Minibinder variants against a Schizophyllaceae FMN-binding domain protein

A phenylalanine on a helix of the target is the most distinctive residue of this site, lying near a histidine, two arginines and a patch of leucine and alanine. The target is a pyridoxamine 5'-phosphate oxidase Alr4036 family FMN-binding domain-containing protein from Schizophyllaceae. All structures and outcomes here are computed, and none is measured.

Target sequence: MEAPQWKTSIAHTLSKSPSVANRMLQLSSLDASDPSRPYIRSFFFHSFVSAATYPSHPVLVAPVDMRTPKLAHLLAHPRIRLSWHLPDAGEQYHIAGTVAILPTPQDTLYPHYAFAIRRPEANSGLRALADEEFDWEKLREEVYHSLDARQRKSFASRRLPGSSIPAEEASSLEDSSEVEEHAAQSNMGLVVIDPAEVEVLEMEEWPSTRRTRFWRSRDGSWESELLV

Starting binder, 89 residues: MSEMEEEIEEVIELAKSLLKKGFSDKEIKEVLKQFLRMILSSRGAKEAKEFKKELVKKLKKSDLSKKDKKKILDIFDEFFEELIKEKEQ

Here is the predicted structure of the unmutated complex.
Amino acid sequence: MEAPQWKTSIAHTLSKSPSVANRMLQLSSLDASDPSRPYIRSFFFHSFVSAATYPSHPVLVAPVDMRTPKLAHLLAHPRIRLSWHLPDAGEQYHIAGTVAILPTPQDTLYPHYAFAIRRPEANSGLRALADEEFDWEKLREEVYHSLDARQRKSFASRRLPGSSIPAEEASSLEDSSEVEEHAAQSNMGLVVIDPAEVEVLEMEEWPSTRRTRFWRSRDGSWESELLV
Amino acid sequence: MSEMEEEIEEVIELAKSLLKKGFSDKEIKEVLKQFLRMILSSRGAKEAKEFKKELVKKLKKSDLSKKDKKKILDIFDEFFEELIKEKEQ
């Protein structure tokens, strides 16, 4: 089976337009304790991952700081939607799916974060990856080493991204610790997004537009339809 | 160890980890309910009742405090009441 058209289109755009901005995903999730409170989080897209024998069902992979308290949102409510804007191609993607988290193997919550990876559904890309004995820890290490120095330093920082800085410290801002590779690498996990539905809006030539929806059918294949 | 015994141990270890990491009571409840739903979604009411019975037995034998056992037991009772009702409709 071939890779889905929507994935091939995104991969082509990323290869032609390597800007960091094209890799920023905006992911919505629900508050762990109050599903009436949605959240939006940004992830830096790293790569598609698929089994060699099942290229038709890729998953999306991005790094995440395991120290963020918002991981509880994804544990409690793993169904997500994301928005991916690729302006150079005139394309906007909305992807619905589920998320799994892949921390360092020593994390005491590893079995729970990675449940969908450990016990994947039948007829799925995650099942095919499990059958091929895909080395997720090797991928996690590769993702870490693909980060630039600023990104790696953020995982070593004693302060969580988005945490407050006491007013007394704001003027100095010398709070960064020396980078320790082992600690930084251990703080980074992977978000693994398993897509079920993809909608693309193509606005390459004004005023013409095209909207296409892709979804996985019961047999695991992708179907599509043109929308208004 | 049987698949059910492994799953029960994983649920108990999840509860312990959530309590130790300082999640709020609401967060613990929702995370545990989601994990139980993932395990039990494809199973019928009879199997869910057996799972609950063995899970509660394992919780009572755990090294958690009496206060924590009651908190987690209340979550299990609420979840299984809802789940079994859904499966019998």

Helix 1 of the starting binder runs past target Arg119, Arg118, His112, Leu109 and Asp107. The following loop touches target Ala72, and helix 2 meets target Ala32, Ser33, Leu75, Ala76, Pro78, His112 and Phe115. All mutations are in the binder. Each variant is made from the running best and compared with it.

1. Glu10→Phe replaces a helix 1 residue that forms salt bridges with target Arg118 and Arg119. Predicted affinity increases greatly, and this becomes the running best. Phe10 lies against target Pro111, His112 and Phe115, with a backbone hydrogen bond to His112. Elsewhere, binder Ser17 and Glu27 gain hydrogen bonds to target Thr108 and His73. Covering the rings probably repays the loss of exposed salt bridges, which compete with water.

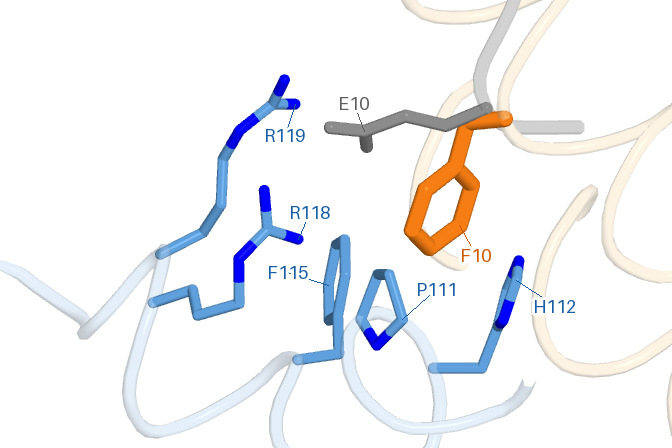
Glu10→Phe, with the old side chain in gray, the new one in orange and target Pro111, His112, Phe115, Arg118 and Arg119 in blue. Each close-up shows one of several predicted models, with close polar atoms joined by dashes; the description keeps to bonds found in a majority of the models.

2. Phe23→Leu/Glu27→Leu/Phe35→Leu alters three contacts: Phe23 in the loop touches target Ala72, while in helix 2 Glu27 hydrogen-bonds to His73 and Phe35 meets Leu75, His112 and Phe115. The combination is computed to be strongly unfavorable. No reliable binding arrangement emerges. Losing two aromatic rings and a hydrogen bond may leave too little to anchor the binder.

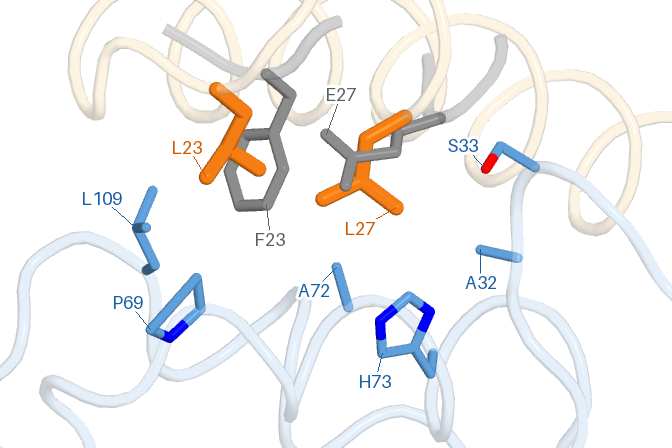
Glu27→Leu and Phe23→Leu near target Ala32, Ser33, Ala72 and His73.

3. Gln34→Val shortens a helix 2 side chain that rests on target Ala76 and Pro78. Predicted affinity decreases. Valine keeps the contact with Ala76 but loses Pro78, so reach seems to matter more here than hydrophobicity. Its β-branching may also suit the helix less well.

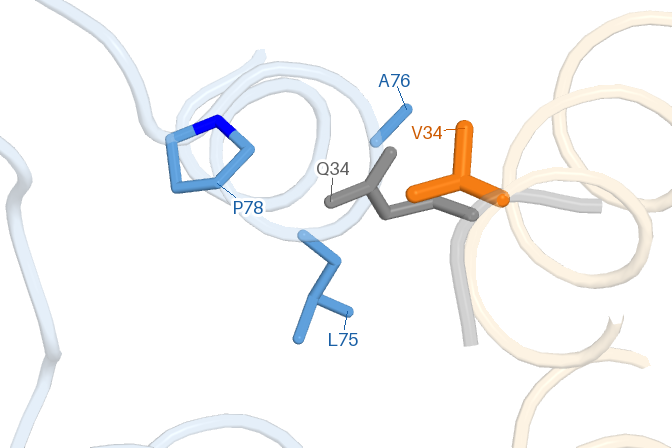
Gln34→Val beside target Leu75, Ala76 and Pro78.

4. Glu7→Leu/Phe23→Ser/Phe35→Val changes a helix 1 glutamate that only grazes target Arg119, along with the rings that meet Ala72 and the Leu75, His112 and Phe115 cluster. This is expected to reduce affinity sharply. The binder's placement becomes uncertain, plausibly because serine and valine cannot fill the space the rings occupied.

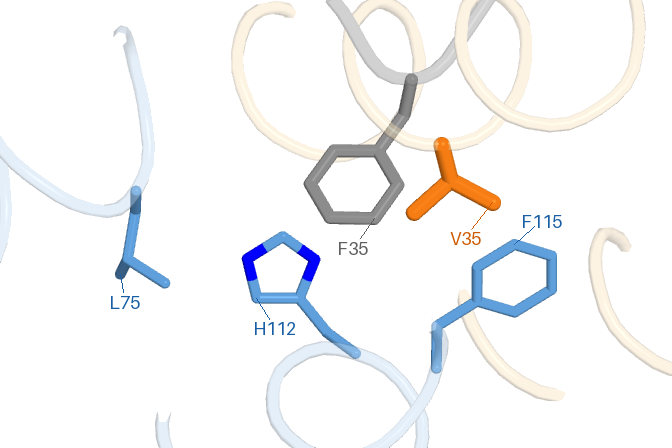
Phe35→Val among target Leu75, His112 and Phe115.

5. Phe23→Leu/Phe35→Val replaces the same rings, one on target Ala72 and one among Leu75, His112 and Phe115, leaving Glu7 and Glu27 intact. Predicted affinity decreases steeply, again without a dependable model of the complex. The two ring substitutions therefore suffice for a large loss, although their separate shares are unknown.

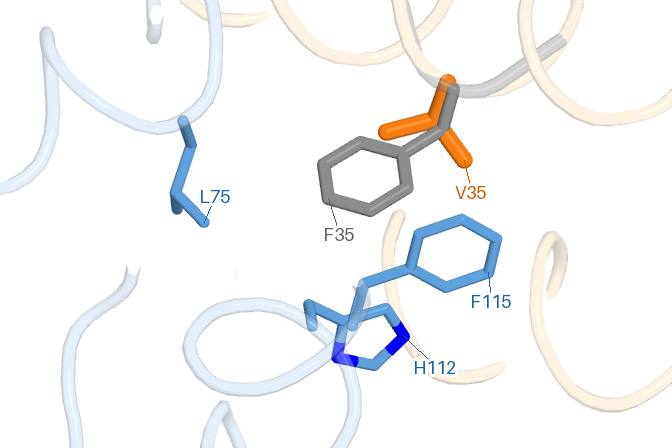
Phe35→Val laid onto the earlier design's pose, with target Leu75, His112 and Phe115.

6. Phe10→Asp/Val31→Ile/Gln34→Val changes the ring on target Pro111, His112 and Phe115, a helix 2 valine on Leu75 and Ala76, and the glutamine that reaches Pro78. The set is computed to be highly unfavorable. The binder finds no convincing position. Val34 is already a liability alone, and removing Phe10 may weaken the other helix's hold as well.

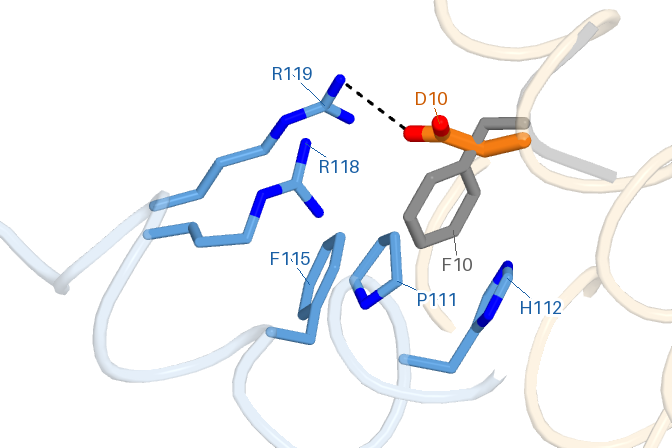
Phe10→Asp near target Pro111, His112, Phe115, Arg118 and Arg119.

7. Lys21→Thr/Val31→Ile replaces a helix 1 lysine that pairs with target Asp107 and leans on Leu109, and enlarges the valine on Leu75 and Ala76. The pair is expected to reduce affinity. Ile31 keeps the valine's partners, but Thr21 makes no lasting contact, and binder Ser17 loses its hydrogen bond to target Thr108. The missing charge and length at position 21 are the likely cause.

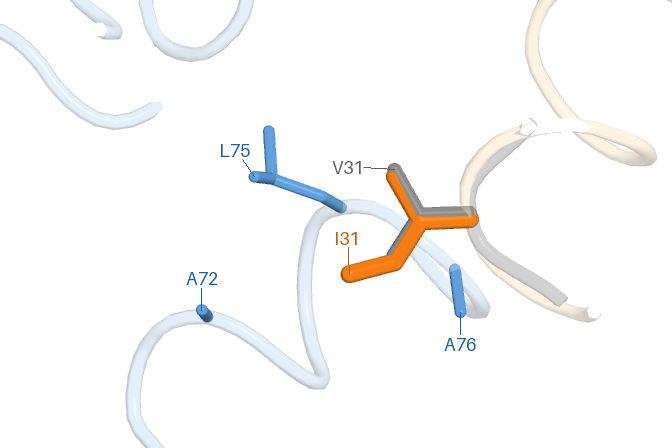
Val31→Ile facing target Ala72, Leu75 and Ala76.

8. Lys21→Arg/Val31→Ile revisits the residues that contact target Asp107 and Leu109, and Leu75 and Ala76, respectively. Predicted affinity increases, and both mutations pass into the running best. Arg21 keeps the lysine's contacts and adds a hydrogen bond to target Thr108, as its guanidinium group can serve several partners. Only position 21 differs from variant 7, so arginine is preferred to threonine, but the contribution of Ile31 is unresolved.

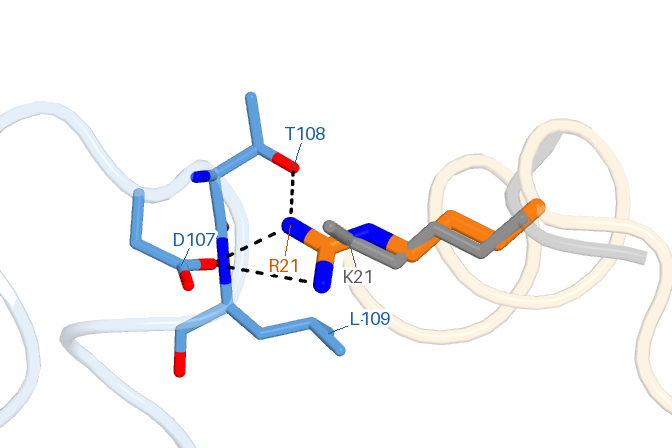
Lys21→Arg beside target Asp107, Thr108 and Leu109.

9. Glu27→Gln/Ile31→Leu neutralizes the partner of target His73 and reshapes the side chain on Leu75 and Ala76. Although chemically conservative, the pair is computed to be very unfavorable. The complex cannot be modelled with confidence, so no contacts explain the result. Either the lost charge or the shifted branch point could be responsible.

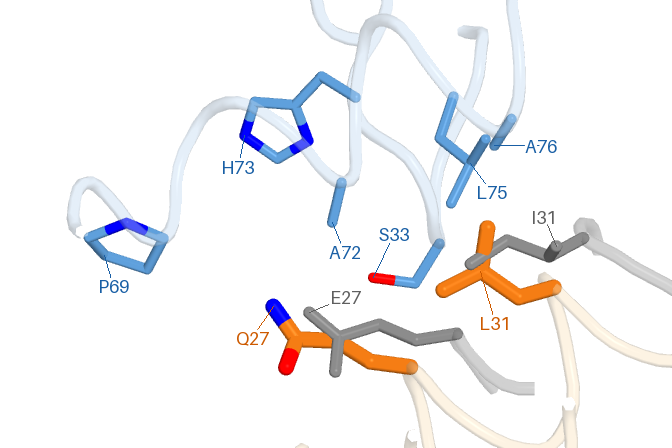
Ile31→Leu and Glu27→Gln near target Ala72, His73, Leu75 and Ala76.

10. Met38→Gln puts an amide in place of a helix 2 thioether that lies on target Phe115. The mutation is expected to reduce affinity. Gln38 still touches the ring, while binder Glu27 loses contact with target His73. A polar amide is probably a poorer partner for an aromatic surface than methionine's polarizable sulfur.

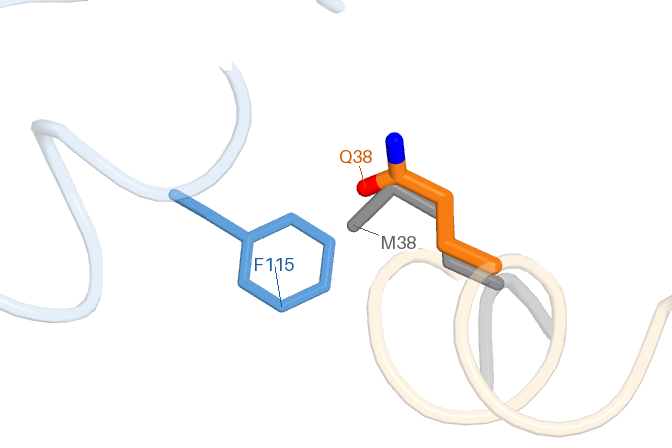
Met38→Gln against target Phe115.

11. Phe10→Tyr/Glu27→Asp/Phe35→Asn alters both rings that meet target His112 and Phe115, and shortens the partner of His73. Predicted affinity decreases by a wide margin. Tyr10 loses target Pro111, Asp27 touches Ala72 instead of His73, and Asn35 trades its packing for a hydrogen bond to Tyr113. Binder Met38 also leaves target Phe115. The new polar contacts apparently cannot replace the nonpolar packing.

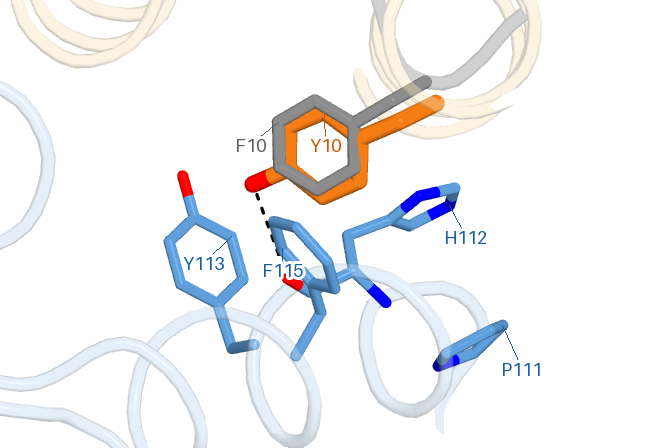
Phe10→Tyr with target Pro111, His112, Tyr113 and Phe115.

12. Glu7→Asp/Ser17→Gln/Glu30→Ala changes two helix 1 residues, now paired with target Arg119 and touching Leu109, and a helix 2 residue on Ala32. The trio is expected to enhance affinity, and all three are carried forward. Asp7 keeps the salt bridge, Gln17 adds a hydrogen bond to target Thr108, and Ala30 makes only glancing contact. Binder Glu13, Ile31 and Ile39 pick up target His112, Ala72 and Phe115, respectively, while Glu27 leaves His73. Glutamine's reach may help, but no mutation is isolated.

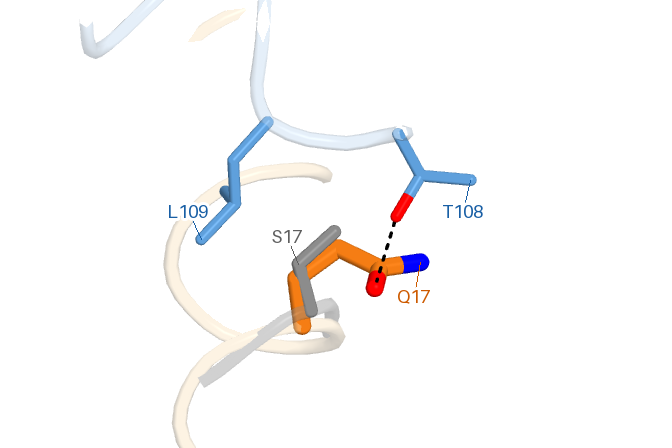
Ser17→Gln next to target Thr108 and Leu109.

13. Leu14→Phe/Glu27→Gly/Phe35→Tyr changes a helix 1 leucine on target His112, a glutamate now skimming Ala32, Ser33 and Ala72, and the ring among Leu75, His112 and Phe115. The result is computed to be strongly unfavorable. Phe14 adds target Leu109, but Tyr35 loses Leu75 and binder Phe10 loses target Phe115. The added bulk may displace the aromatic cluster, and glycine may destabilize helix 2.

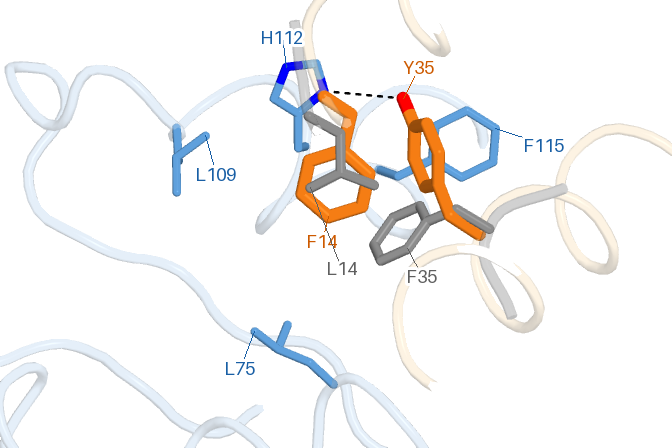
Phe35→Tyr and Leu14→Phe with target Leu75, Leu109, His112 and Phe115.

14. Asp7→Trp/Glu13→Ser/Ala30→Met replaces the partner of target Arg119, a helix 1 contact with His112, and an alanine just within reach of Ala32 and Ala76. Predicted affinity decreases. Trp7 lies on target Phe115 and Arg119, Met30 reaches Ala32 and Pro35, and Ser13 scarcely meets His112. The extra peripheral packing seems not to offset the lost salt bridge and thinner cover on the histidine.

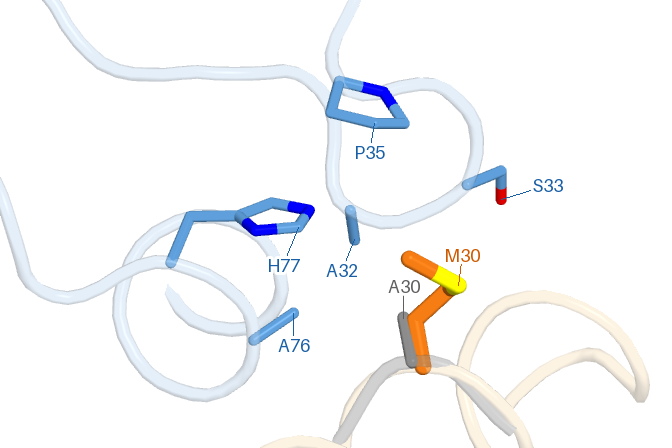
Ala30→Met near target Ala32, Ser33, Pro35 and Ala76.

15. Phe10→Asp/Glu27→Asp removes the ring on target Pro111, His112 and Phe115, and shortens the glutamate near Ala32, Ser33 and Ala72. This is computed to be unfavorable. Asp10 pairs with target Arg118, and Asp27 hydrogen-bonds to Ser33 but sits close to the target's Asp31. Binder Phe35 also loses target Leu75. Charge repulsion and reduced packing may both contribute.

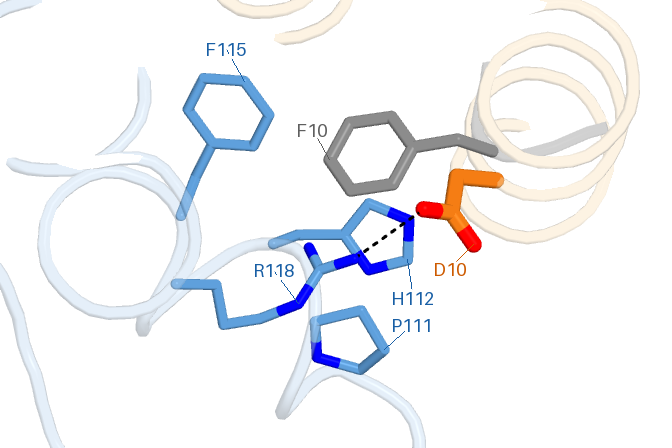
Phe10→Asp with target Pro111, His112, Phe115 and Arg118.

16. Phe10→Glu/Leu83→Tyr restores the original residue in place of the ring on target Pro111, His112 and Phe115, and changes a helix 4 leucine with no stable target contact. Predicted affinity is essentially unchanged, and the running best stands. Glu10 pairs with target Arg118, binder Glu27 regains target His73, and Tyr83 stays out of the interface. The contacts do not fully explain the contrast with variant 1. The ring's value may depend on the rest of the binder.

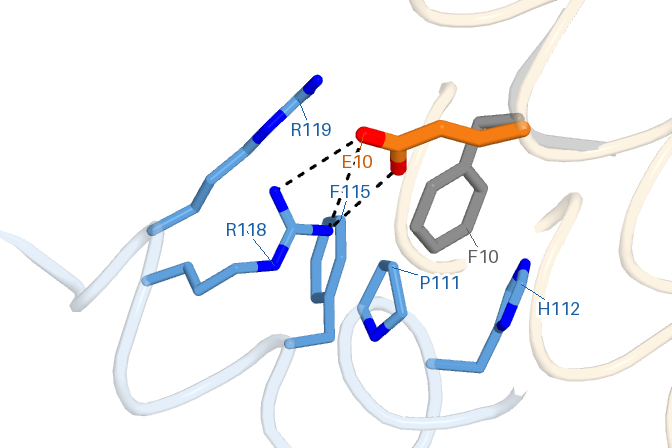
Phe10→Glu near target Pro111, His112, Phe115, Arg118 and Arg119.

17. Phe10→Leu/Leu14→Phe/Met38→Gln changes the ring on target Pro111, His112 and Phe115, the leucine on His112 and the methionine on Phe115. Together they are expected to reduce affinity. Leu10 keeps target Phe115 but not Pro111, Phe14 adds Leu109, and binder Phe35 loses target Leu75. Gln38 still meets Phe115 and, given variant 10, could account for some of the decline.

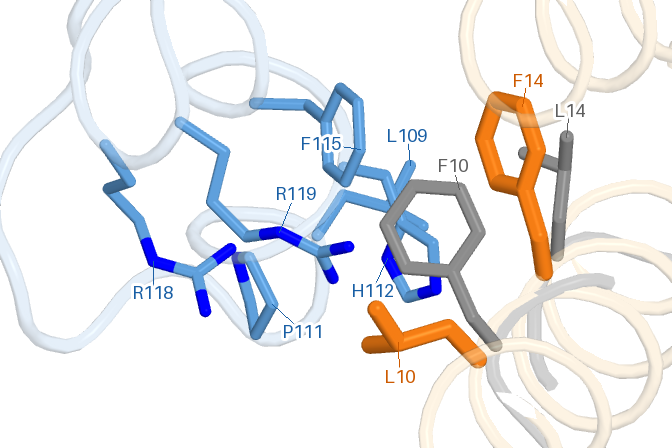
Phe10→Leu and Leu14→Phe with target Leu109, Pro111, His112 and Phe115.

The overall best is variant 12, which carries Glu7→Asp/Glu10→Phe/Ser17→Gln/Lys21→Arg/Glu30→Ala/Val31→Ile. Its interface is modelled with confidence, and its predicted affinity is far higher than that of the starting binder.

Final binder: MSEMEEDIEFVIELAKQLLKRGFSDKEIKAILKQFLRMILSSRGAKEAKEFKKELVKKLKKSDLSKKDKKKILDIFDEFFEELIKEKEQ

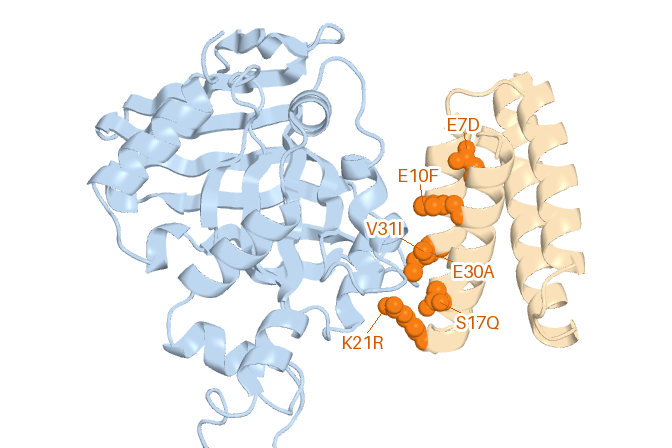
The final complex, with the target in pale blue, the binder in pale orange and side chains that differ from the start as orange spheres.

The predictions favor nonpolar cover for target His112 and Phe115, supplied by binder Phe10, Leu14, Phe35, Met38 and Ile39. Phenylalanine at position 10 gives a large computed gain, although glutamate does about as well in a later background. Every variant replacing Phe35 or Phe23 fares far worse, though always with other mutations present. Along target Ala72, Leu75, Ala76 and Pro78, the favored binder residues are Phe23, a β-branched Ile31 or Val31, and the longer Gln34.

At the edges, the predictions favor complementary polar groups: an acid at binder position 7 for target Arg119, and long hydrogen-bond donors, Gln17 and Arg21, for the loop bearing target Asp107, Thr108 and Leu109. They argue against shortening binder position 21 or 34 and against a polar amide at 38. With less certainty, they also disfavor phenylalanine at 14, leucine at 31 and an aspartate at 27 that approaches the target's Asp31.